# Sequence Variants of a Three-Helix Minibinder Against a DUF2190 Domain-Containing Protein

The target is a DUF2190 domain-containing protein.

Target sequence: MSYESTQAVTLIAGEDLRGDVYELLQFENDGGVAKVIKVTAVTDTAIGILAEEPDAAATTDGQAVSVVMLGSGGRAMVKAGATITAGQLVVADATAGRVAGVADIAALVADSMAIGVALESAVDGDIFEVLLQPISSATET

Starting design of the binder: DTFEEKMRNILERFFRLIEAGEMSEEKFVAFMIEVNATHANHAKRYGADPEVERIYKEVAKEIVREFRAYEERMAELRLLQ

A model of the two together, with the target as the first chain:
Amino acid sequence: MSYESTQAVTLIAGEDLRGDVYELLQFENDGGVAKVIKVTAVTDTAIGILAEEPDAAATTDGQAVSVVMLGSGGRAMVKAGATITAGQLVVADATAGRVAGVADIAALVADSMAIGVALESAVDGDIFEVLLQPISSATET
Amino acid sequence: DTFEEKMRNILERFFRLIEAGEMSEEKFVAFMIEVNATHANHAKRYGADPEVERIYKEVAKEIVREFRAYEERMAELRLLQ
């Protein structure tokens, strides 16, 4: 049933993503090429999560990778970069591709986002479940 | 109203929807936003307090746990139809 609950797509890696399964991805900046790299800041526009370990032969960018799109909704596994309590809003962590908990959506700066709500507690390095529901300061009332 | 009283009010409203069978993902997220905002506003106004942190974390975990249990019960009920 996983393919019915996820909207994974094939995208092109803009960096070596081996070992980065379950990490947050963004589109690489203005290059005209739709490649994905790890998210590094809460102000980055996260677009998806790396769904599968990339081909072991790939050592540089340019490889095809499978990405679960954040807009697909539902639930996804993601890698923690800090201690997270179940129920926290989940945002990008300082460690590239990993996530952290934030206590208050109103503290997010403009054009930043939470990707959803933690469905379990986690510590740095854990793979844990998030209910995907992008939340941004621009959608507050 | 103390922080504990605010959390109790949130829990009461949350459980009212659970008991009525009216909980949804959207409402669950709204409760989680309210819990997190209430905690952050309290910490901003009165400073960090370990007891408040403990209560906040307990409430957040409880709401998640109970929402997941609710989902399981609703899924079971649908299978019995």
């Amino acid at each position: 049933m996983s393919y019915e609950s996820t909207q994974a797509v094939t995208l092109i890696a803009g960096e070596d993503l081996r070992g980065d399964v379950y990490e947050l991805l963004q589109f690489e900046n203005d290059g005209g090429v739709a490649k994905v790299i790890k998210v590094t800041a809460v102000t980055d526009t996260a677009i998806g999560i790396l769904a599968e370990e990339p081909d072991a032969a790939a050592t540089t960018d340019g490889q095809a990778v499978s990405v679960v799109m954040l807009g697909s909704g539902g639930r996804a596994m993601v890698k923690a970069g800090a201690t997270i309590t179940a129920g926290q809003l989940v945002v990008a962590d300082a460690t590239a591709g990993r996530v952290a908990g934030v206590a208050d959506i109103a503290a997010l700066v403009a054009d930043s986002m939470a990707i959803g709500v933690a469905l379990e507690s986690a510590v740095d390095g854990d793979i844990f479940e998030v209910l995907l529901q992008p939340i941004s300061s621009a959608t507050e009332t | 109203d103390t922080f504990e009283e605010k959390m109790r009010n949130i829990l009461e409203r949350f459980f009212r929807l659970i008991e009525a069978g009216e909980m949804s993902e959207e409402k669950f997220v709204a409760f989680m936003i309210e819990v997190n905002a209430t905690h952050a506003n309290h910490a901003k106004r009165y400073g960090a307090d370990p007891e408040v942190e403990r209560i906040y974390k307990e409430v957040a975990k409880e709401i998640v746990r109970e929402f997941r249990a609710y989902e399981e019960r609703m899924a079971e009920l649908r299978l019995l139809q």

Every structure and every statement about binding in this chapter comes from computation, with computed interface scores standing in for experimental data.

## 1. V64N

The first variant carries a single mutation, V64N, on helix 3 of the binder. In the starting design, which is the best design so far, V64 packs against A86 and L119 of the target. The variant is predicted to bind far worse, and the starting design is kept. The model finds no dependable placement for N64. A likely reason is polarity: asparagine is a poor replacement for valine beside an alanine and a leucine.

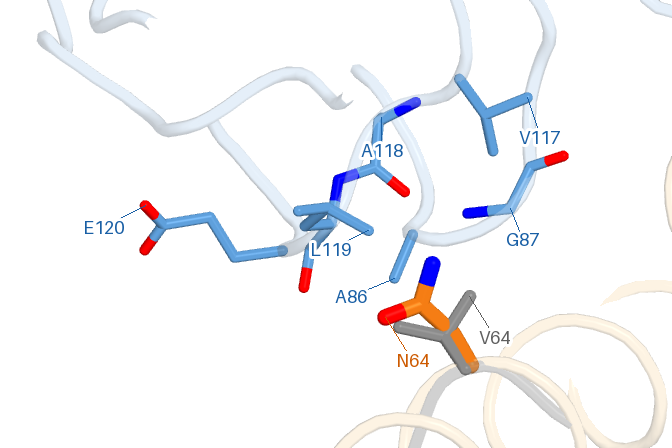
Close-up of V64N, with the variant laid onto the earlier design's pose: old side chain gray, new one orange, and target residues, including A86, V117 and L119, blue. Here and below, any dashes link polar atoms that lie close in one sampled model; some don't hold up in repeat predictions, and the text doesn't count them.

## 2. E25L

The mutation E25L lies on helix 2. The binder's E25 forms a salt bridge with the target's R75 and also rests against the target's L131. With leucine here, the variant scores far below the best design so far, which stays unchanged. No reliable pose emerges for L25. Leucine could still suit L131, but it cannot pair with the positive charge of R75, and that loss may explain the prediction.

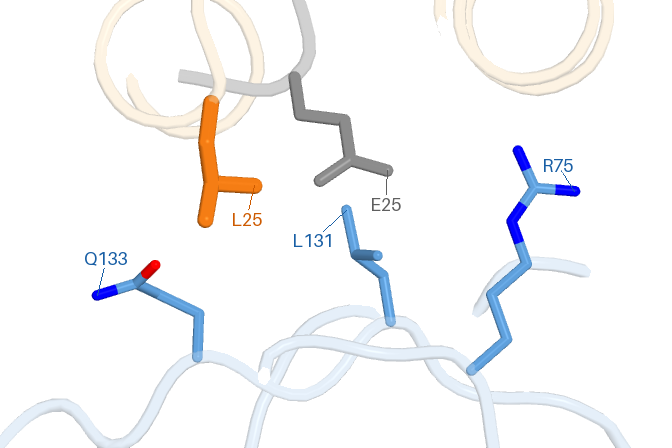
Close-up of E25L with the target's R75, L131 and Q133.

## 3. F67V

The mutation F67V shortens a side chain on helix 3. F67 makes only marginal contact with the target's R75. Even so, the variant is expected to reduce affinity severely, and F67 is retained. V67 has no trustworthy position in the model. The contacts do not explain so large an effect. One possibility is that the bulky aromatic ring matters more within the binder than against the target.

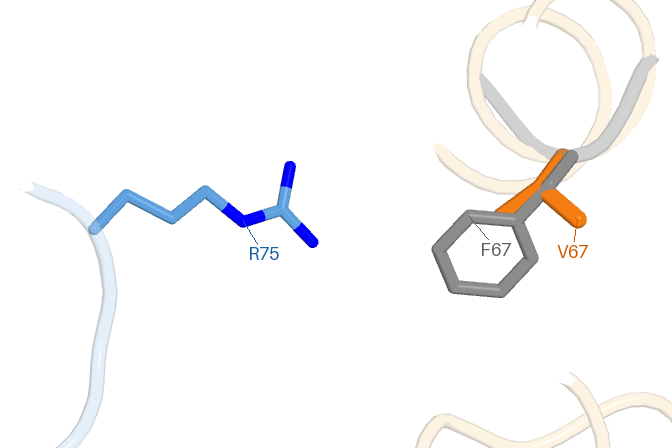
Close-up of F67V, with the variant laid onto the earlier design's pose, beside the target's R75.

## 4. N36M

In this variant, N36 on helix 2 becomes methionine. The side chain of N36 hydrogen-bonds to the backbone of the target's G87. The variant is predicted to bind far worse than the best design so far, so asparagine stays. The modelled interface around M36 is too uncertain to read. Methionine is hydrophobic and cannot replace the hydrogen bond, which is the probable weakness of the change.

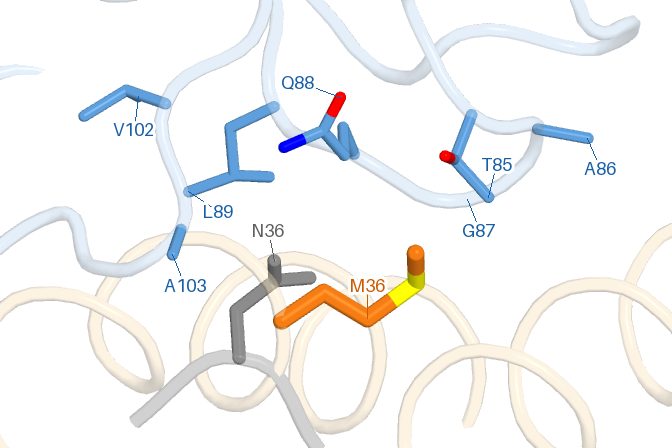
Close-up of N36M, with the variant laid onto the earlier design's pose, among target residues including G87, L89 and A103.

## 5. Y56R and E71Q

Two mutations on helix 3 are made together, Y56R and E71Q. Y56 only grazes Q88 and A103 of the target, while E71 forms a salt bridge with the target's R75. The pair scores far below the best design so far in the predictions, and neither mutation is carried forward. Neither R56 nor Q71 is placed with confidence. Glutamine has no charge to offer R75, which may contribute, but the two effects cannot be separated.

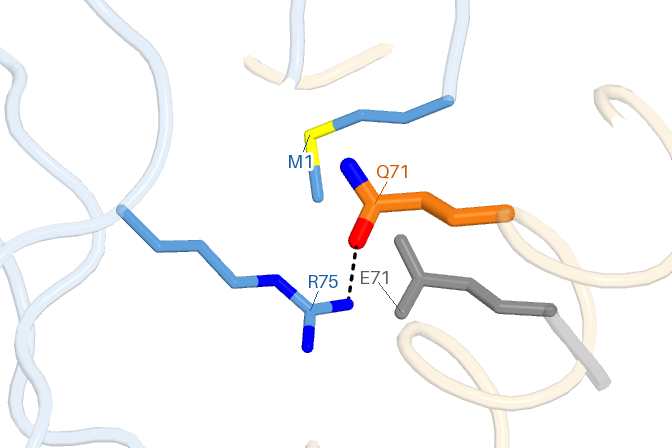
Close-up of E71Q with the target's M1 and R75.

## 6. N36D and R68H

This variant combines N36D on helix 2 with R68H on helix 3. N36 hydrogen-bonds to the backbone of the target's G87. R68 hydrogen-bonds to the backbone of L119 and forms a salt bridge with E129, although it also lies close to the like-charged R75. The double variant is expected to reduce affinity greatly, and both original residues remain. The model offers no settled pose for either replacement. Histidine is a less dependable positive partner for E129 than arginine, but the blame cannot be divided between the two mutations.

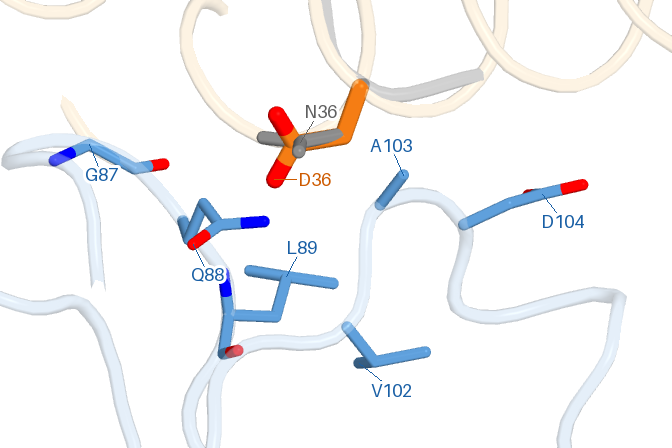
Close-up of N36D, with the variant laid onto the earlier design's pose, among target residues including G87, L89 and D104.

## 7. Y56R and V64W

Y56R appears again, now paired with V64W, also on helix 3. Y56 has slight contact with the target's Q88 and A103, and V64 packs against A86 and L119. Together the mutations are predicted to bind far worse, so the best design so far is unchanged. R56 and W64 both lack a credible placement. Tryptophan is hydrophobic like valine but much larger, so crowding is a plausible problem at position 64, though this pair does not isolate it.

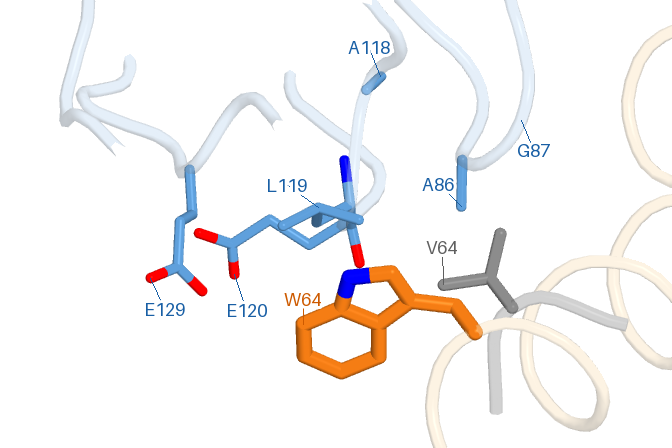
Close-up of V64W with target residues including A86, L119 and E129.

## 8. K57T and K61V

Two lysines on helix 3 are replaced, by K57T and K61V. Both pack against the target's T85. The variant scores about level with the best design so far, and without a predicted gain the lysines are kept. T57 now makes only light contact with T85, and V61 only light contact with A86. The shorter side chains reach less of the target, yet the prediction hardly moves, which suggests that these lysine contacts contribute little.

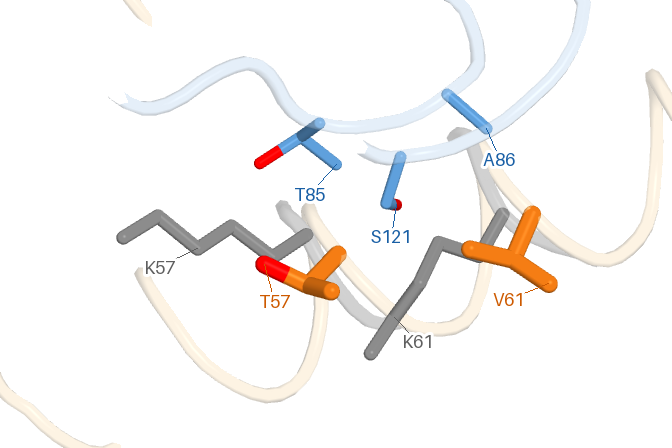
Close-up of K57T and K61V with the target's T85, A86 and S121.

## 9. R8E and I33V

This variant joins R8E on helix 1 to I33V on helix 2. R8 has no steady contact with the target, whereas I33 packs against the target's I135. The pair is predicted to bind better, and both mutations are carried forward in the new best design so far. E8 still has no steady target contact, while V33 now packs against L89. Valine keeps the position hydrophobic with a smaller side chain, which may suit it, but the share owed to each mutation is unknown.

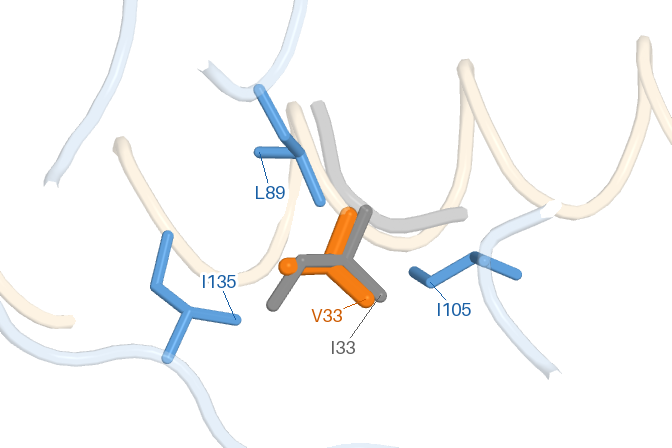
Close-up of I33V with the target's L89, I105 and I135.

## 10. E71W

A single mutation, E71W, is made on helix 3. E71 forms a salt bridge with the target's R75. The variant scores far below the best design so far, and glutamate is kept. W71 does pack against R75, and the binder's R68 gains packing on L119. However, E25 loses its salt bridge with R75, and K57 and K61 lose their contacts with T85. Tryptophan brings bulk but no negative charge, so contact with R75 seems a poor substitute for charge pairing.

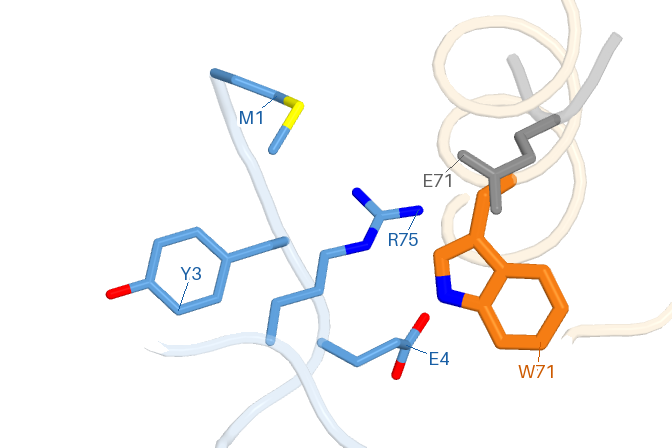
Close-up of E71W with the target's M1, Y3, E4 and R75.

## 11. M32I and E71R

M32I on helix 2 is combined with E71R on helix 3. M32 packs against G87 and V117 of the target, and E71 pairs with R75. The double variant is predicted to bind worse, and neither mutation is adopted. I32 retains both of the methionine's contacts, and K61 gains packing on A86, but V29 loses its contact with V117. R71 now places a positive charge near the target's R75. That repulsion is a reasonable suspect, although the mutations are not tested apart.

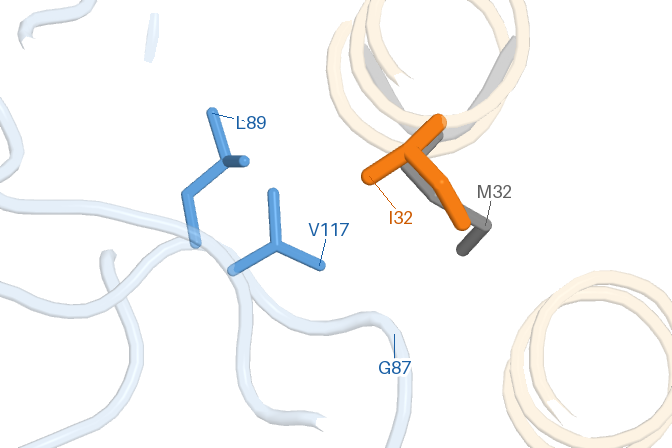
Close-up of M32I with the target's G87, L89 and V117.

## 12. R68I and E71F

Two charged residues on helix 3 become hydrophobic through R68I and E71F. R68 hydrogen-bonds to the backbone of the target's L119 and forms a salt bridge with E129, with R75 close by. E71 pairs with R75. The variant is expected to reduce affinity strongly, and the best design so far stands. The whole pose shifts: I68 has little contact with R75 and L119, F71 packs against R75, and the contacts of E25 with R75 and of K57 and K61 with T85 disappear. Losing two charged partners together probably matters, but their shares remain unknown.

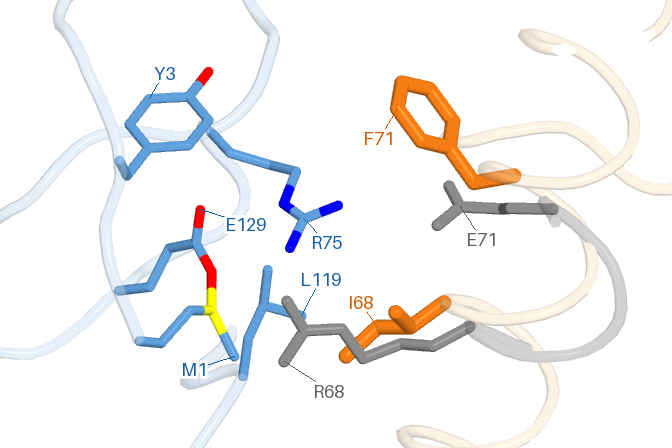
Close-up of R68I and E71F with target residues including R75, L119 and E129.

## 13. E26Q and F28Y

Helix 2 receives E26Q and F28Y. E26 has only slight contact with the target's Q133, while F28 packs against V117, L119 and L131. The pair is predicted to bind far worse, so both original residues stay. No firm pose is available for Q26 or Y28. Tyrosine preserves the aromatic ring but adds a polar hydroxyl in a hydrophobic setting, a possible cause that the accompanying E26Q leaves unproven.

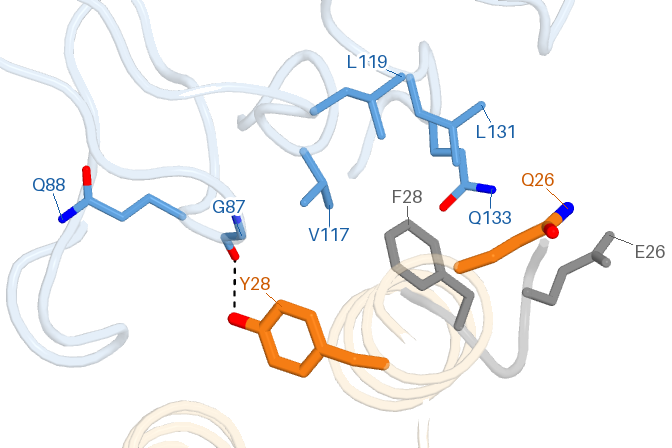
Close-up of E26Q and F28Y with target residues including V117, L119 and L131.

## 14. V33R and V64F

The next variant has V33R on helix 2 and V64F on helix 3. V33 packs against the target's L89, and V64 against A86 and L119. Together the mutations score far below the best design so far in the predictions, and both valines are retained. The positions of R33 and F64 cannot be modelled with confidence. Arginine puts a charge where the binder had met a leucine, and phenylalanine adds bulk; either could be harmful, and the pair does not show which.

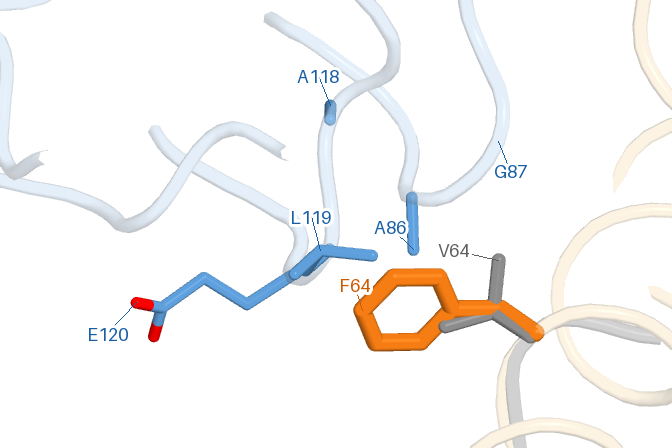
Close-up of V64F, with the variant laid onto the earlier design's pose, among target residues including A86 and L119.

## 15. I18L and E25I

I18L on helix 1 is paired with E25I on helix 2. I18 has no steady contact with the target, whereas E25 forms a salt bridge with R75 and packs against L131. The variant is expected to enhance affinity, and both mutations enter the new best design so far. L18 remains without steady target contact, I25 only lightly meets L131 and Q133, and V29 loses its packing on V117. These contacts do not explain the predicted gain. Isoleucine does suit a hydrophobic neighbor such as L131, but I18L may also contribute.

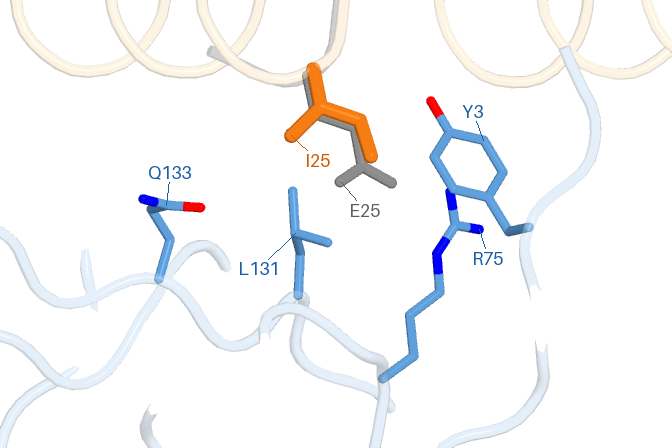
Close-up of E25I with the target's Y3, R75, L131 and Q133.

## 16. R68I

R68I is now tested alone on helix 3. R68 hydrogen-bonds to the backbone of the target's L119 and forms a salt bridge with E129, while lying near R75. The variant is predicted to bind far worse, and arginine is kept. I68 has only faint contact with L119. Elsewhere, F28 loses its packing on L119, V33 on I135 and K61 on T85. Isoleucine removes an unfavorable charge near R75, but it also gives up the polar and charged interactions, which appear to matter more.

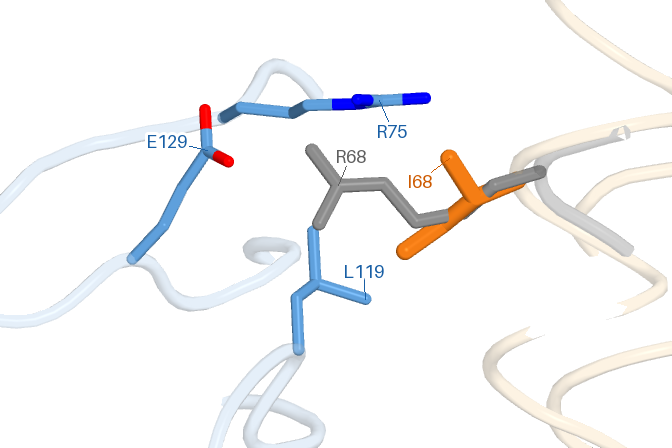
Close-up of R68I with the target's R75, L119 and E129.

## 17. K57T and R78N

K57T returns, this time with R78N, also on helix 3. K57 packs against the target's T85, and R78 has slight contact with S2. The pair scores far below the best design so far in the predictions, and neither mutation is kept. T57 only skims T85, and N78 has no steady contact. A40 gains packing on D104, while N36 loses its contact with L89. These small changes do not account for the size of the drop. K57T was nearly neutral beside K61V, which draws suspicion to R78N, but the backgrounds differ.

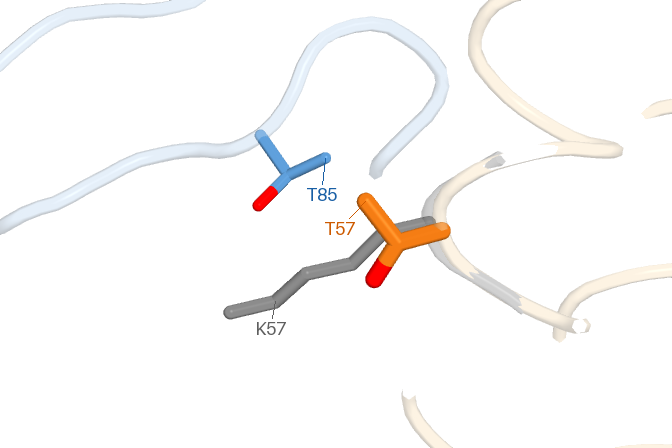
Close-up of K57T with the target's T85.

## 18. H39F

The single mutation H39F changes a residue on helix 2 that has no steady contact with the target. The variant is predicted to bind better, and F39 is carried into the new best design so far. The new side chain packs against the target's A103. N36 and A40 also gain packing on A103, and A40 on D104, while V33 loses its contact with L89. The hydrophobic ring of phenylalanine probably finds a more suitable neighbor in A103 than histidine did.

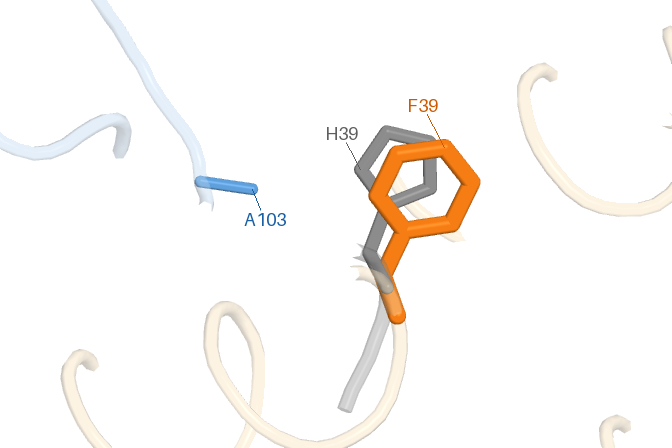
Close-up of H39F with the target's A103.

## 19. K61L and R68S

This variant pairs K61L with R68S on helix 3. K61 packs against the target's T85. R68 hydrogen-bonds to the backbone of L119 and forms a salt bridge with E129, near R75. The variant is expected to reduce affinity greatly, and the best design so far is unchanged. Neither L61 nor S68 has a dependable pose. Serine is short and uncharged, so it cannot replace the salt bridge to E129; this probably contributes, though K61L is not excluded.

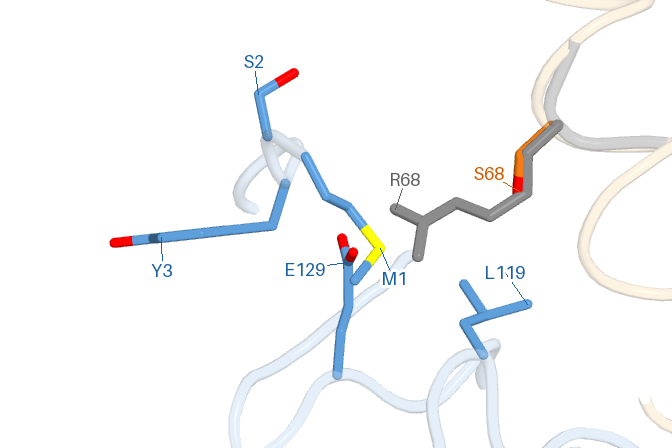
Close-up of R68S, with the variant laid onto the earlier design's pose, among target residues including L119 and E129.

## The final design

The overall best is the H39F variant, which also carries R8E, I33V, I18L and E25I. It is predicted to bind far better than the starting design.

Final sequence of the binder: DTFEEKMENILERFFRLLEAGEMSIEKFVAFMVEVNATFANHAKRYGADPEVERIYKEVAKEIVREFRAYEERMAELRLLQ

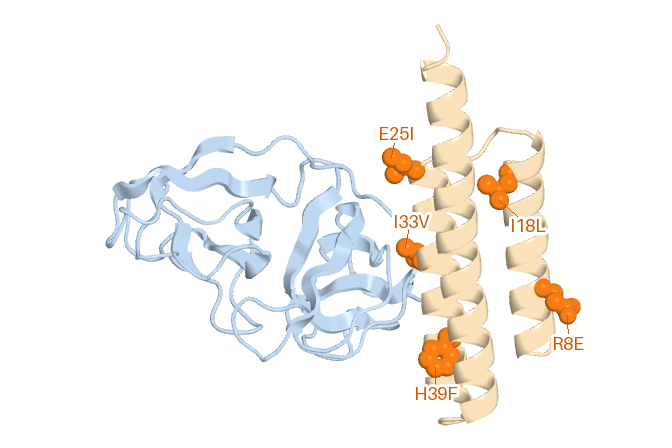
The whole final complex, with the target pale blue, the binder pale orange, and the side chains that differ from the starting design shown as orange spheres.

## What this target wants from a binder

The predictions favor a hydrophobic center on the binder flanked by well-placed polar and charged residues. F28, V29, M32 and V33 on helix 2, with V64 on helix 3, meet the target's G87, V117, L119, L131, I135 and nearby residues. At position 64, asparagine alone is strongly disfavored, and the larger tryptophan and phenylalanine fail in pairs, so valine is the safest choice. At position 33, valine appears in a favorable pair and arginine in a poor one. F28 is best left as phenylalanine, although F28Y is never tested alone.

N36 should keep its side-chain hydrogen bond to the backbone of G87: methionine alone is strongly disfavored, and aspartate fails alongside R68H. R68 should remain arginine to serve L119 and E129. Isoleucine fails there even alone, and histidine and serine fail in pairs. Glutamate is favored at position 71, opposite R75. Tryptophan alone is much worse, and the pairs containing glutamine, arginine or phenylalanine also lose ground.

Position 39 rewards an aromatic, hydrophobic side chain against A103, the clearest gain from a single mutation. Position 25 is less settled: leucine fails alone in the starting design, while isoleucine succeeds later beside I18L. K57 and K61 tolerate joint replacement by threonine and valine, but other pairs involving them fail. Finally, F67 deserves caution, because slight contact with the target does not make a residue expendable.